# Binding a polar loop on a reactive intermediate/imine deaminase

An exposed protein loop is a difficult chemical partner. Its backbone and polar side chains are already well solvated, so a binder must replace the water it displaces while finding nonpolar surface to pack against. Here the loops belong to a reactive intermediate/imine deaminase from Synechococcales, and the binder is a 91-residue miniprotein. All structures and changes in binding are computational predictions, not measurements.

Target sequence: MKKLIKNTGLFAITCLTNTFLAYPVFSQVQTFRSLSAPSSPYSGATRAGNTIYVGGVIGLSDNEKSLVPGGIEEEANAAFDHVIAMVEKAGGEKTDIAKCIVLVSNIDYFPDLNKVFKEKFPTAPPTRSTIVVDKIPMEAAIEVECTAYNKQ

Starting binder: MVRRRRFPNAELHRNFAELLAIVDRYPDVMVWVPQPKRLDDGEIEVDRVVVKDRDGDAVPAEARRELSRFIREKFGPDMARIEGGADADDD

Modelled complex:
Amino acid sequence: MKKLIKNTGLFAITCLTNTFLAYPVFSQVQTFRSLSAPSSPYSGATRAGNTIYVGGVIGLSDNEKSLVPGGIEEEANAAFDHVIAMVEKAGGEKTDIAKCIVLVSNIDYFPDLNKVFKEKFPTAPPTRSTIVVDKIPMEAAIEVECTAYNKQ
Amino acid sequence: MVRRRRFPNAELHRNFAELLAIVDRYPDVMVWVPQPKRLDDGEIEVDRVVVKDRDGDAVPAEARRELSRFIREKFGPDMARIEGGADADDD
């Protein structure tokens, strides 16, 4: 007569492999110093998971001591190029840009802004809100803020 | 009377590149042309060139003289606007 055991081997096997190999210990928000304005007291971009935020960008010269010359068209070109560069620095691509908020200091800049925007985003453009404001820092013609979505 | 100056775009860029080369010798000095207007013929109309210390301090006297001279020669008389500092009314 025996009544000892019968299923004792299964409990050891049910201790299944935990496939969670590592738990990264990272900040929830990554920050990236601005490429166009590295002396700025705030980040040029931040990344929270799959979302990339690019802060307000004006058409600064490469040495950040000036606005690019030529006015709205040249400032807009520089500002969008800086935004795209910051998205790329944060691990995204130009085509990941989903939304832009654009400030202009004069309603008459709208046609030139639209021309540049079309040249930067010829297909699948981001959504855009455009706001006319009284004054932008350095009396810039334009300031651009964009948000990108990039699956890591 | 020369309150506004017109430049071909290439000339404006060349003159501005030389201006930035001067400014690079002064760590906190900034210079720019605010809101120039593109004309129908493609020229750029400029009404002032702003010179300012990054932090709002007085622009150093040597920088003020050098930049004012260059701006007067390349952009025209009375084009320089030097901002900042409580005692920045010299020169």

The binder's first helix and second strand meet the target loop from Ser61 to Gly71, and the strand also reaches target Met138 and Glu139. Each variant is built from and compared with the reference, the best design so far.

## Helix 1 and the edge of the sheet

The first variant combines F16Y, V23A and R48K. In helix 1, Phe16 packs against target Ser66 and Pro69, and Val23 against target Lys65, while Arg48 in strand 4 pairs with target Glu139. Predicted binding is essentially unchanged. Tyr16 hydrogen-bonds to Ser66 and the Leu67 backbone, Ala23 keeps a backbone hydrogen bond to Lys65, and Lys48 preserves the salt bridge. New polar contacts may offset the packing lost at binder positions 12 and 23.

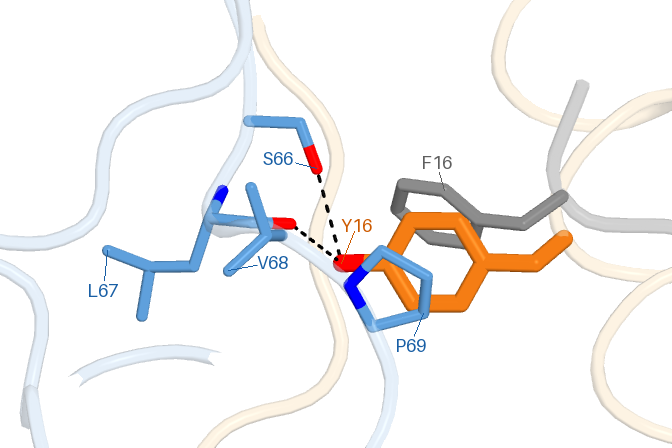
F16Y beside target Ser66, Leu67 and Pro69, with the old side chain gray, the new one orange and target residues blue. These views use one predicted model apiece and draw its polar contacts as dashes; a bond that most other predictions lack is treated as absent in the text.

Q35R replaces a glutamine, in the loop after strand 2, that hydrogen-bonds to target Ser105 and Tyr109. The variant ranks lower. Arginine turns toward target Asp134 and Glu139, and binder Pro36 loses contact with target Gly70, suggesting that the longer side chain unsettles this loop.

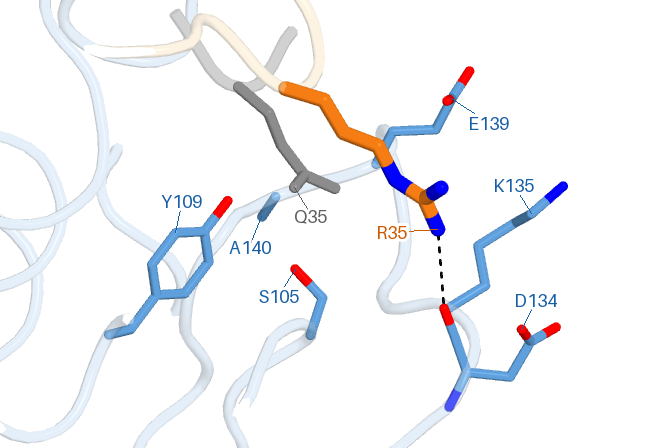
Q35R among target Ser105, Tyr109, Asp134 and Glu139.

L20M alters a helix 1 leucine that only grazes target Ser61, Asn63 and Ser66. Predicted affinity rises, and this becomes the reference. Met20 packs against Ser66, probably because its flexible, unbranched chain fits where leucine cannot.

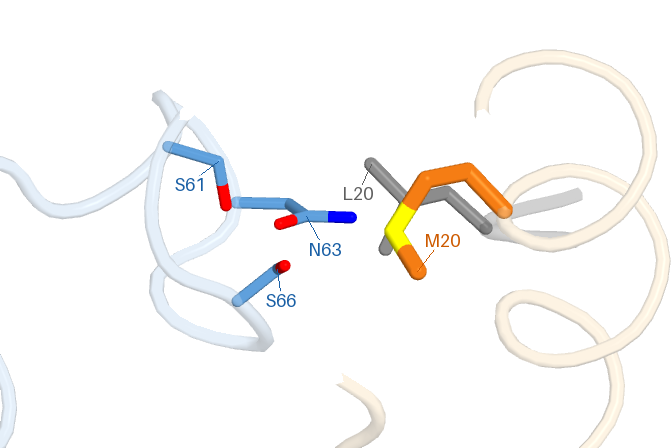
L20M near target Ser61, Asn63 and Ser66.

## The flanks of the target loop

F16V, V23R and Y26E come together. Phe16 covers target Ser66 and Pro69, and both Val23 and the loop residue Tyr26 hydrogen-bond through their backbones to target Lys65. The result is a large predicted loss. Val16 makes no lasting contact, and Arg23, although paired with target Asp62, brings positive charge close to Lys65. Glu26 keeps its backbone bond, but Met20 loses its packing. Both the missing ring and charge repulsion could contribute.

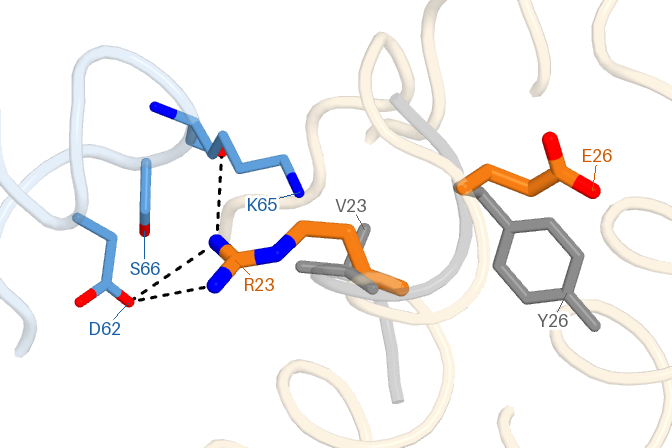
V23R and Y26E near target Asp62, Lys65 and Ser66.

The next variant carries P36E, R38Q and R54Y. Pro36 rests on target Gly70 and Gly71, Arg38 in strand 3 pairs with target Glu73 and Asp112, and the loop residue Arg54 skims target residues 63 to 65. Predicted binding is much weaker. Glu36 hydrogen-bonds to the glycine backbones, while Gln38 and Tyr54 hardly reach the target. Losing proline's rigidity or the salt bridges might be responsible.

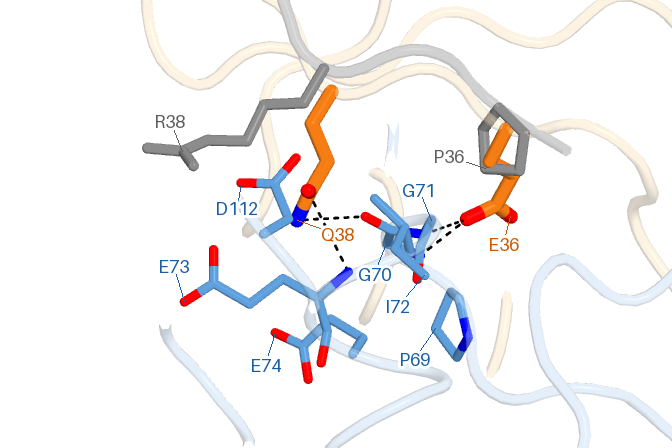
P36E and R38Q beside target Gly70, Gly71, Glu73 and Asp112.

H13R replaces a helix 1 histidine lying against target Pro69. The ranking holds level. Arg13 forms a salt bridge with target Glu74, apparently an even trade for the ring's packing.

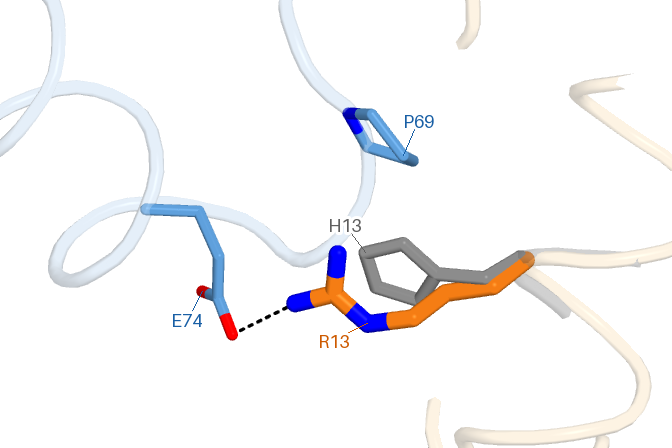
H13R near target Pro69 and Glu74.

## Strand 2 and the end of helix 1

W32R removes a strand 2 tryptophan that packs against target Ser66, Leu67 and Met138 and hydrogen-bonds to the Met138 backbone. Predicted affinity falls sharply. The variant has no reliable modelled pose, so new contacts cannot be described. Arginine presumably cannot replace the broad indole ring against these largely nonpolar neighbours.

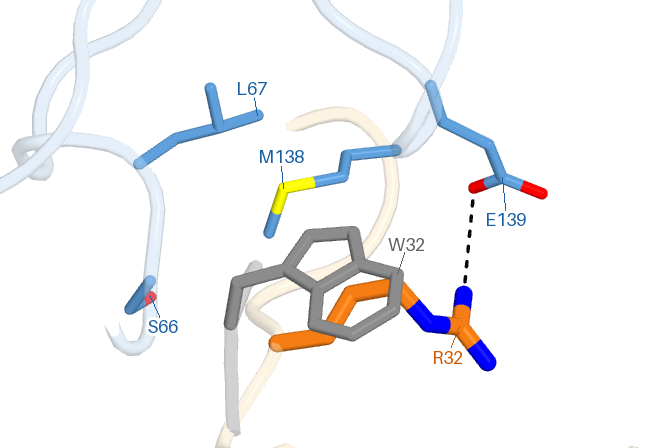
W32R with target Ser66, Leu67, Met138 and Glu139.

D24T changes a helix 1 aspartate that hydrogen-bonds to target Asn63. There is no clear predicted effect. Thr24 makes only glancing contact, and backbone bonding to target Lys65 shifts from binder Val23 to Pro27 and Val29. The Asn63 bond thus seems dispensable.

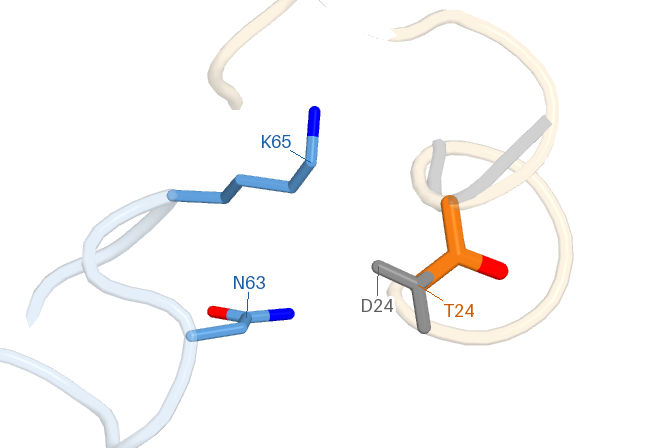
D24T near target Asn63 and Lys65.

V31I enlarges a strand 2 residue whose backbone hydrogen-bonds to target Lys65 and Ser66. It is expected to hurt binding. Ile31 retains both bonds, so the contacts leave this loss unexplained.

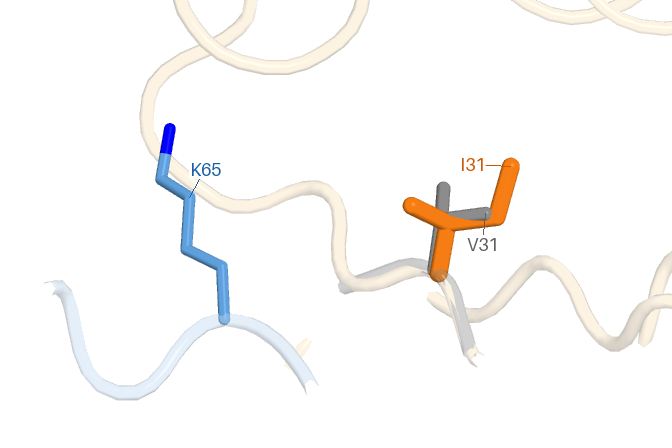
V31I beside target Lys65.

## Around target Pro69, Met138 and Glu139

F16H, P34R and A88D affect three separate regions. Phe16 lies on target Ser66 and Pro69, Pro34 in strand 2 on target Glu139, and the loop residue Ala88 has no steady partner. Predicted binding is stronger, and all three are carried forward. His16 keeps the Pro69 packing and hydrogen-bonds to Ser66 and the Leu67 backbone. Arg34 and binder Arg81 form salt bridges with Glu139, while Asp88 remains free. Tyr16 made similar bonds without a net gain, which hints at Arg34, but no variant isolates it.

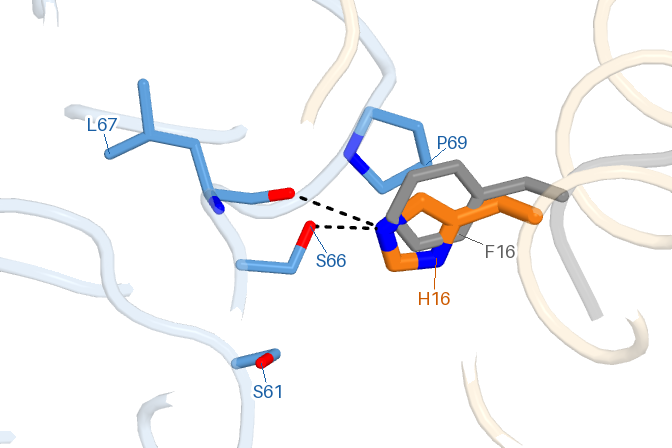
F16H with target Ser61, Ser66, Leu67 and Pro69.

R5K, H13Y and D40P follow. Arg5 in strand 1 and Asp40 in a loop have no stable target contacts, whereas His13 touches target Pro69 and now hydrogen-bonds to target Glu74. The variant ranks far lower. Tyr13 stays on Pro69 and bonds to its backbone instead of Glu74, and Lys5 and Pro40 remain unengaged. The lost bond may matter, or proline may strain the binder's fold.

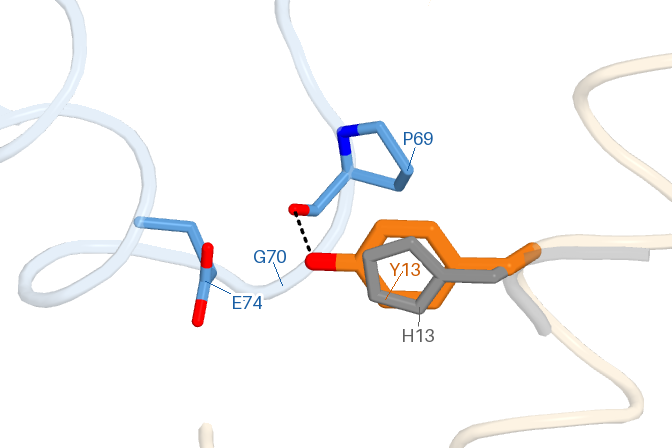
H13Y near target Pro69, Gly70 and Glu74.

M30L shortens a strand 2 side chain that packs against target Lys65 and Met138. Predicted affinity stays about the same. Leu30 touches only Lys65, suggesting that reaching Met138 from here adds little.

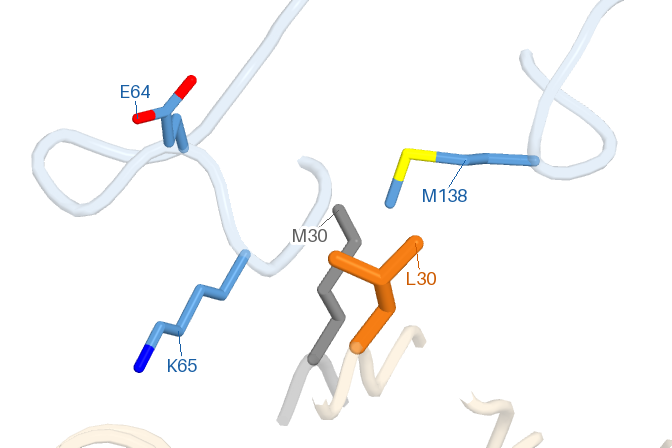
M30L with target Glu64, Lys65 and Met138.

M30L then returns alongside N9A and Q35D. Met30 still spans target Lys65 and Met138, Asn9 in helix 1 brushes target Gly70 and Glu74, and Gln35 now rests on target Glu139. This combination gives a predicted gain and becomes the reference. Leu30 again packs on Lys65, Ala9 has no steady contact, and Asp35 just reaches target Tyr109. Meanwhile binder Trp32 gains packing and a hydrogen bond with Glu139, and Pro36 reaches target Pro69. Since M30L alone was neutral, the other substitutions probably help these neighbours settle.

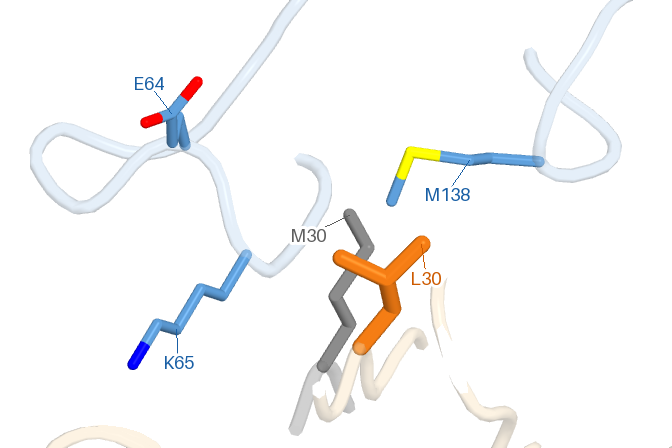
M30L, within the combined variant, beside target Glu64, Lys65 and Met138.

## The helix face and the loop after strand 2

H13M, M20H and R54N replace the histidine on target Pro69 and Glu74, the methionine on target Ser66, and an arginine at the fringe of target Lys65. Predicted binding is far weaker. Met13 keeps only Pro69, Asn54 has no steady partner, and His20 hydrogen-bonds to target Ser61 and Asn63. Binder Val31 loses its bond to Ser66, so the new polar contacts may come at the expense of the strand's fit.

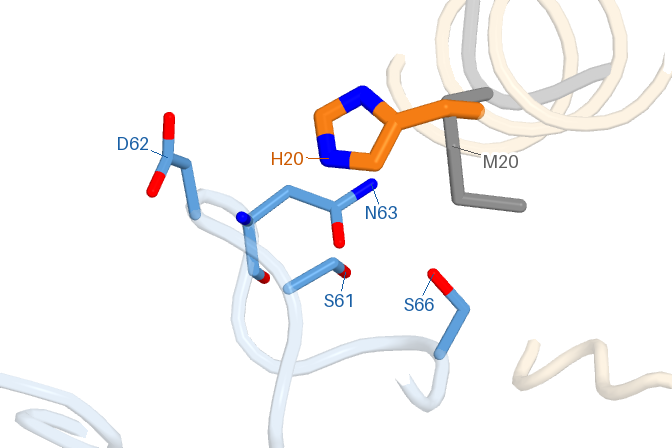
M20H among target Ser61, Asp62, Asn63 and Ser66.

R38D reverses the charge of an arginine now paired with target Glu74. The variant ranks about level with the reference. Asp38 merely skims target Gly70. The salt bridge evidently contributes little, perhaps because water competes for it, which makes R38Q a less likely cause of the earlier loss.

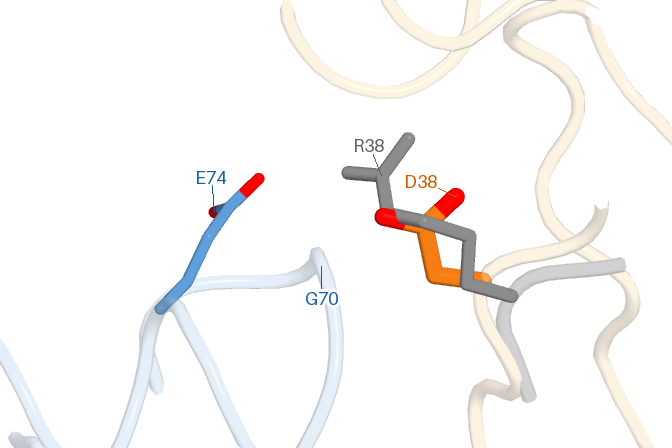
R38D near target Gly70 and Glu74.

V23D, Y26R and D35T alter the two residues whose backbones hold target Lys65, plus the aspartate near target Tyr109. Together they are expected to hurt binding severely. No dependable pose emerges, leaving the cause uncertain. Asp23 removes nonpolar packing, and Arg26 could repel the lysine.

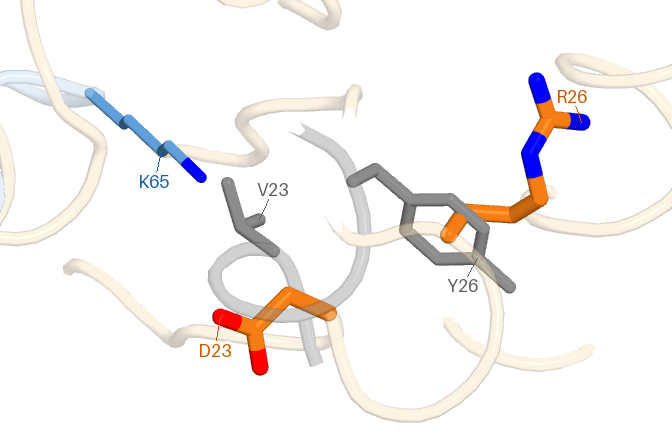
V23D and Y26R near target Lys65, with the variant laid onto the earlier design's pose.

M20E, L30Y and P36V change residues that pack against target Ser66, Lys65 and the stretch from Pro69 to Gly71, respectively. Predicted affinity drops steeply. Glu20 hydrogen-bonds to target Ser61 and Ser66, Tyr30 reaches target Met138, and Val36 loses Pro69. Binder His16 and Val31 both lose their bonds to Ser66, suggesting that the new side chains disturb the existing arrangement.

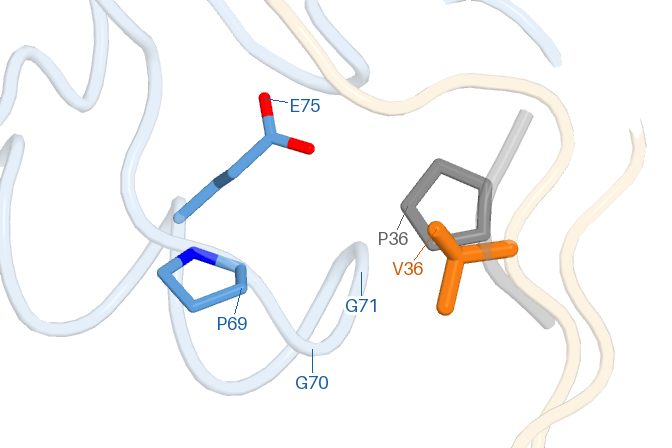
P36V beside target Pro69, Gly70, Gly71 and Glu75.

## What the target asks of a binder

The best design carries N9A, F16H, L20M, M30L, P34R, Q35D and A88D. It ranks far above the start, and its interface is modelled with confidence.

Final binder: MVRRRRFPAAELHRNHAELMAIVDRYPDVLVWVRDPKRLDDGEIEVDRVVVKDRDGDAVPAEARRELSRFIREKFGPDMARIEGGADDDDD

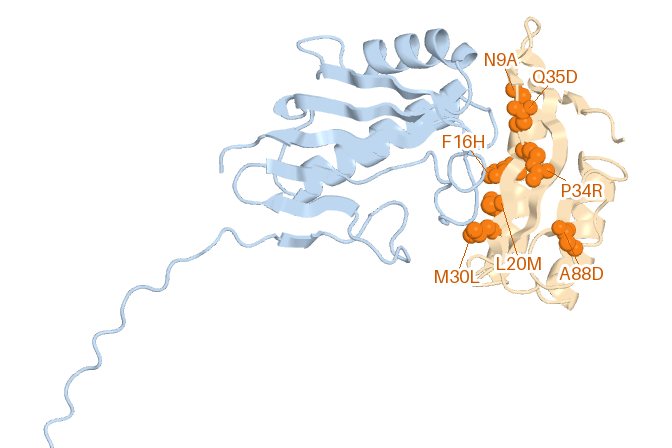
The final complex, with the target pale blue, the binder pale orange and side chains that differ from the start as orange spheres.

The predictions favor a binder that grips the target loop through backbone hydrogen bonds and close packing. Single substitutions support tryptophan at binder position 32 against target Leu67 and Met138, methionine at 20 against target Ser66, and valine over isoleucine at 31. Combined variants suggest a ring capable of hydrogen bonding at 16, arginine at 34 facing target Glu139, and proline at 36 over the target's glycines. Histidine at 13 suits target Pro69 and Glu74, though arginine is tolerated, and methionine or leucine at 30 can cover target Lys65. Positions 24 and 38 appear permissive.

The predictions disfavor arginine at 32 or 35. Charges at 23 and 26, polar residues at 20 and replacements of Pro36 all accompany large predicted losses, though always with other substitutions. An added hydrogen bond or salt bridge is no assurance of stronger predicted binding, particularly when it displaces existing packing.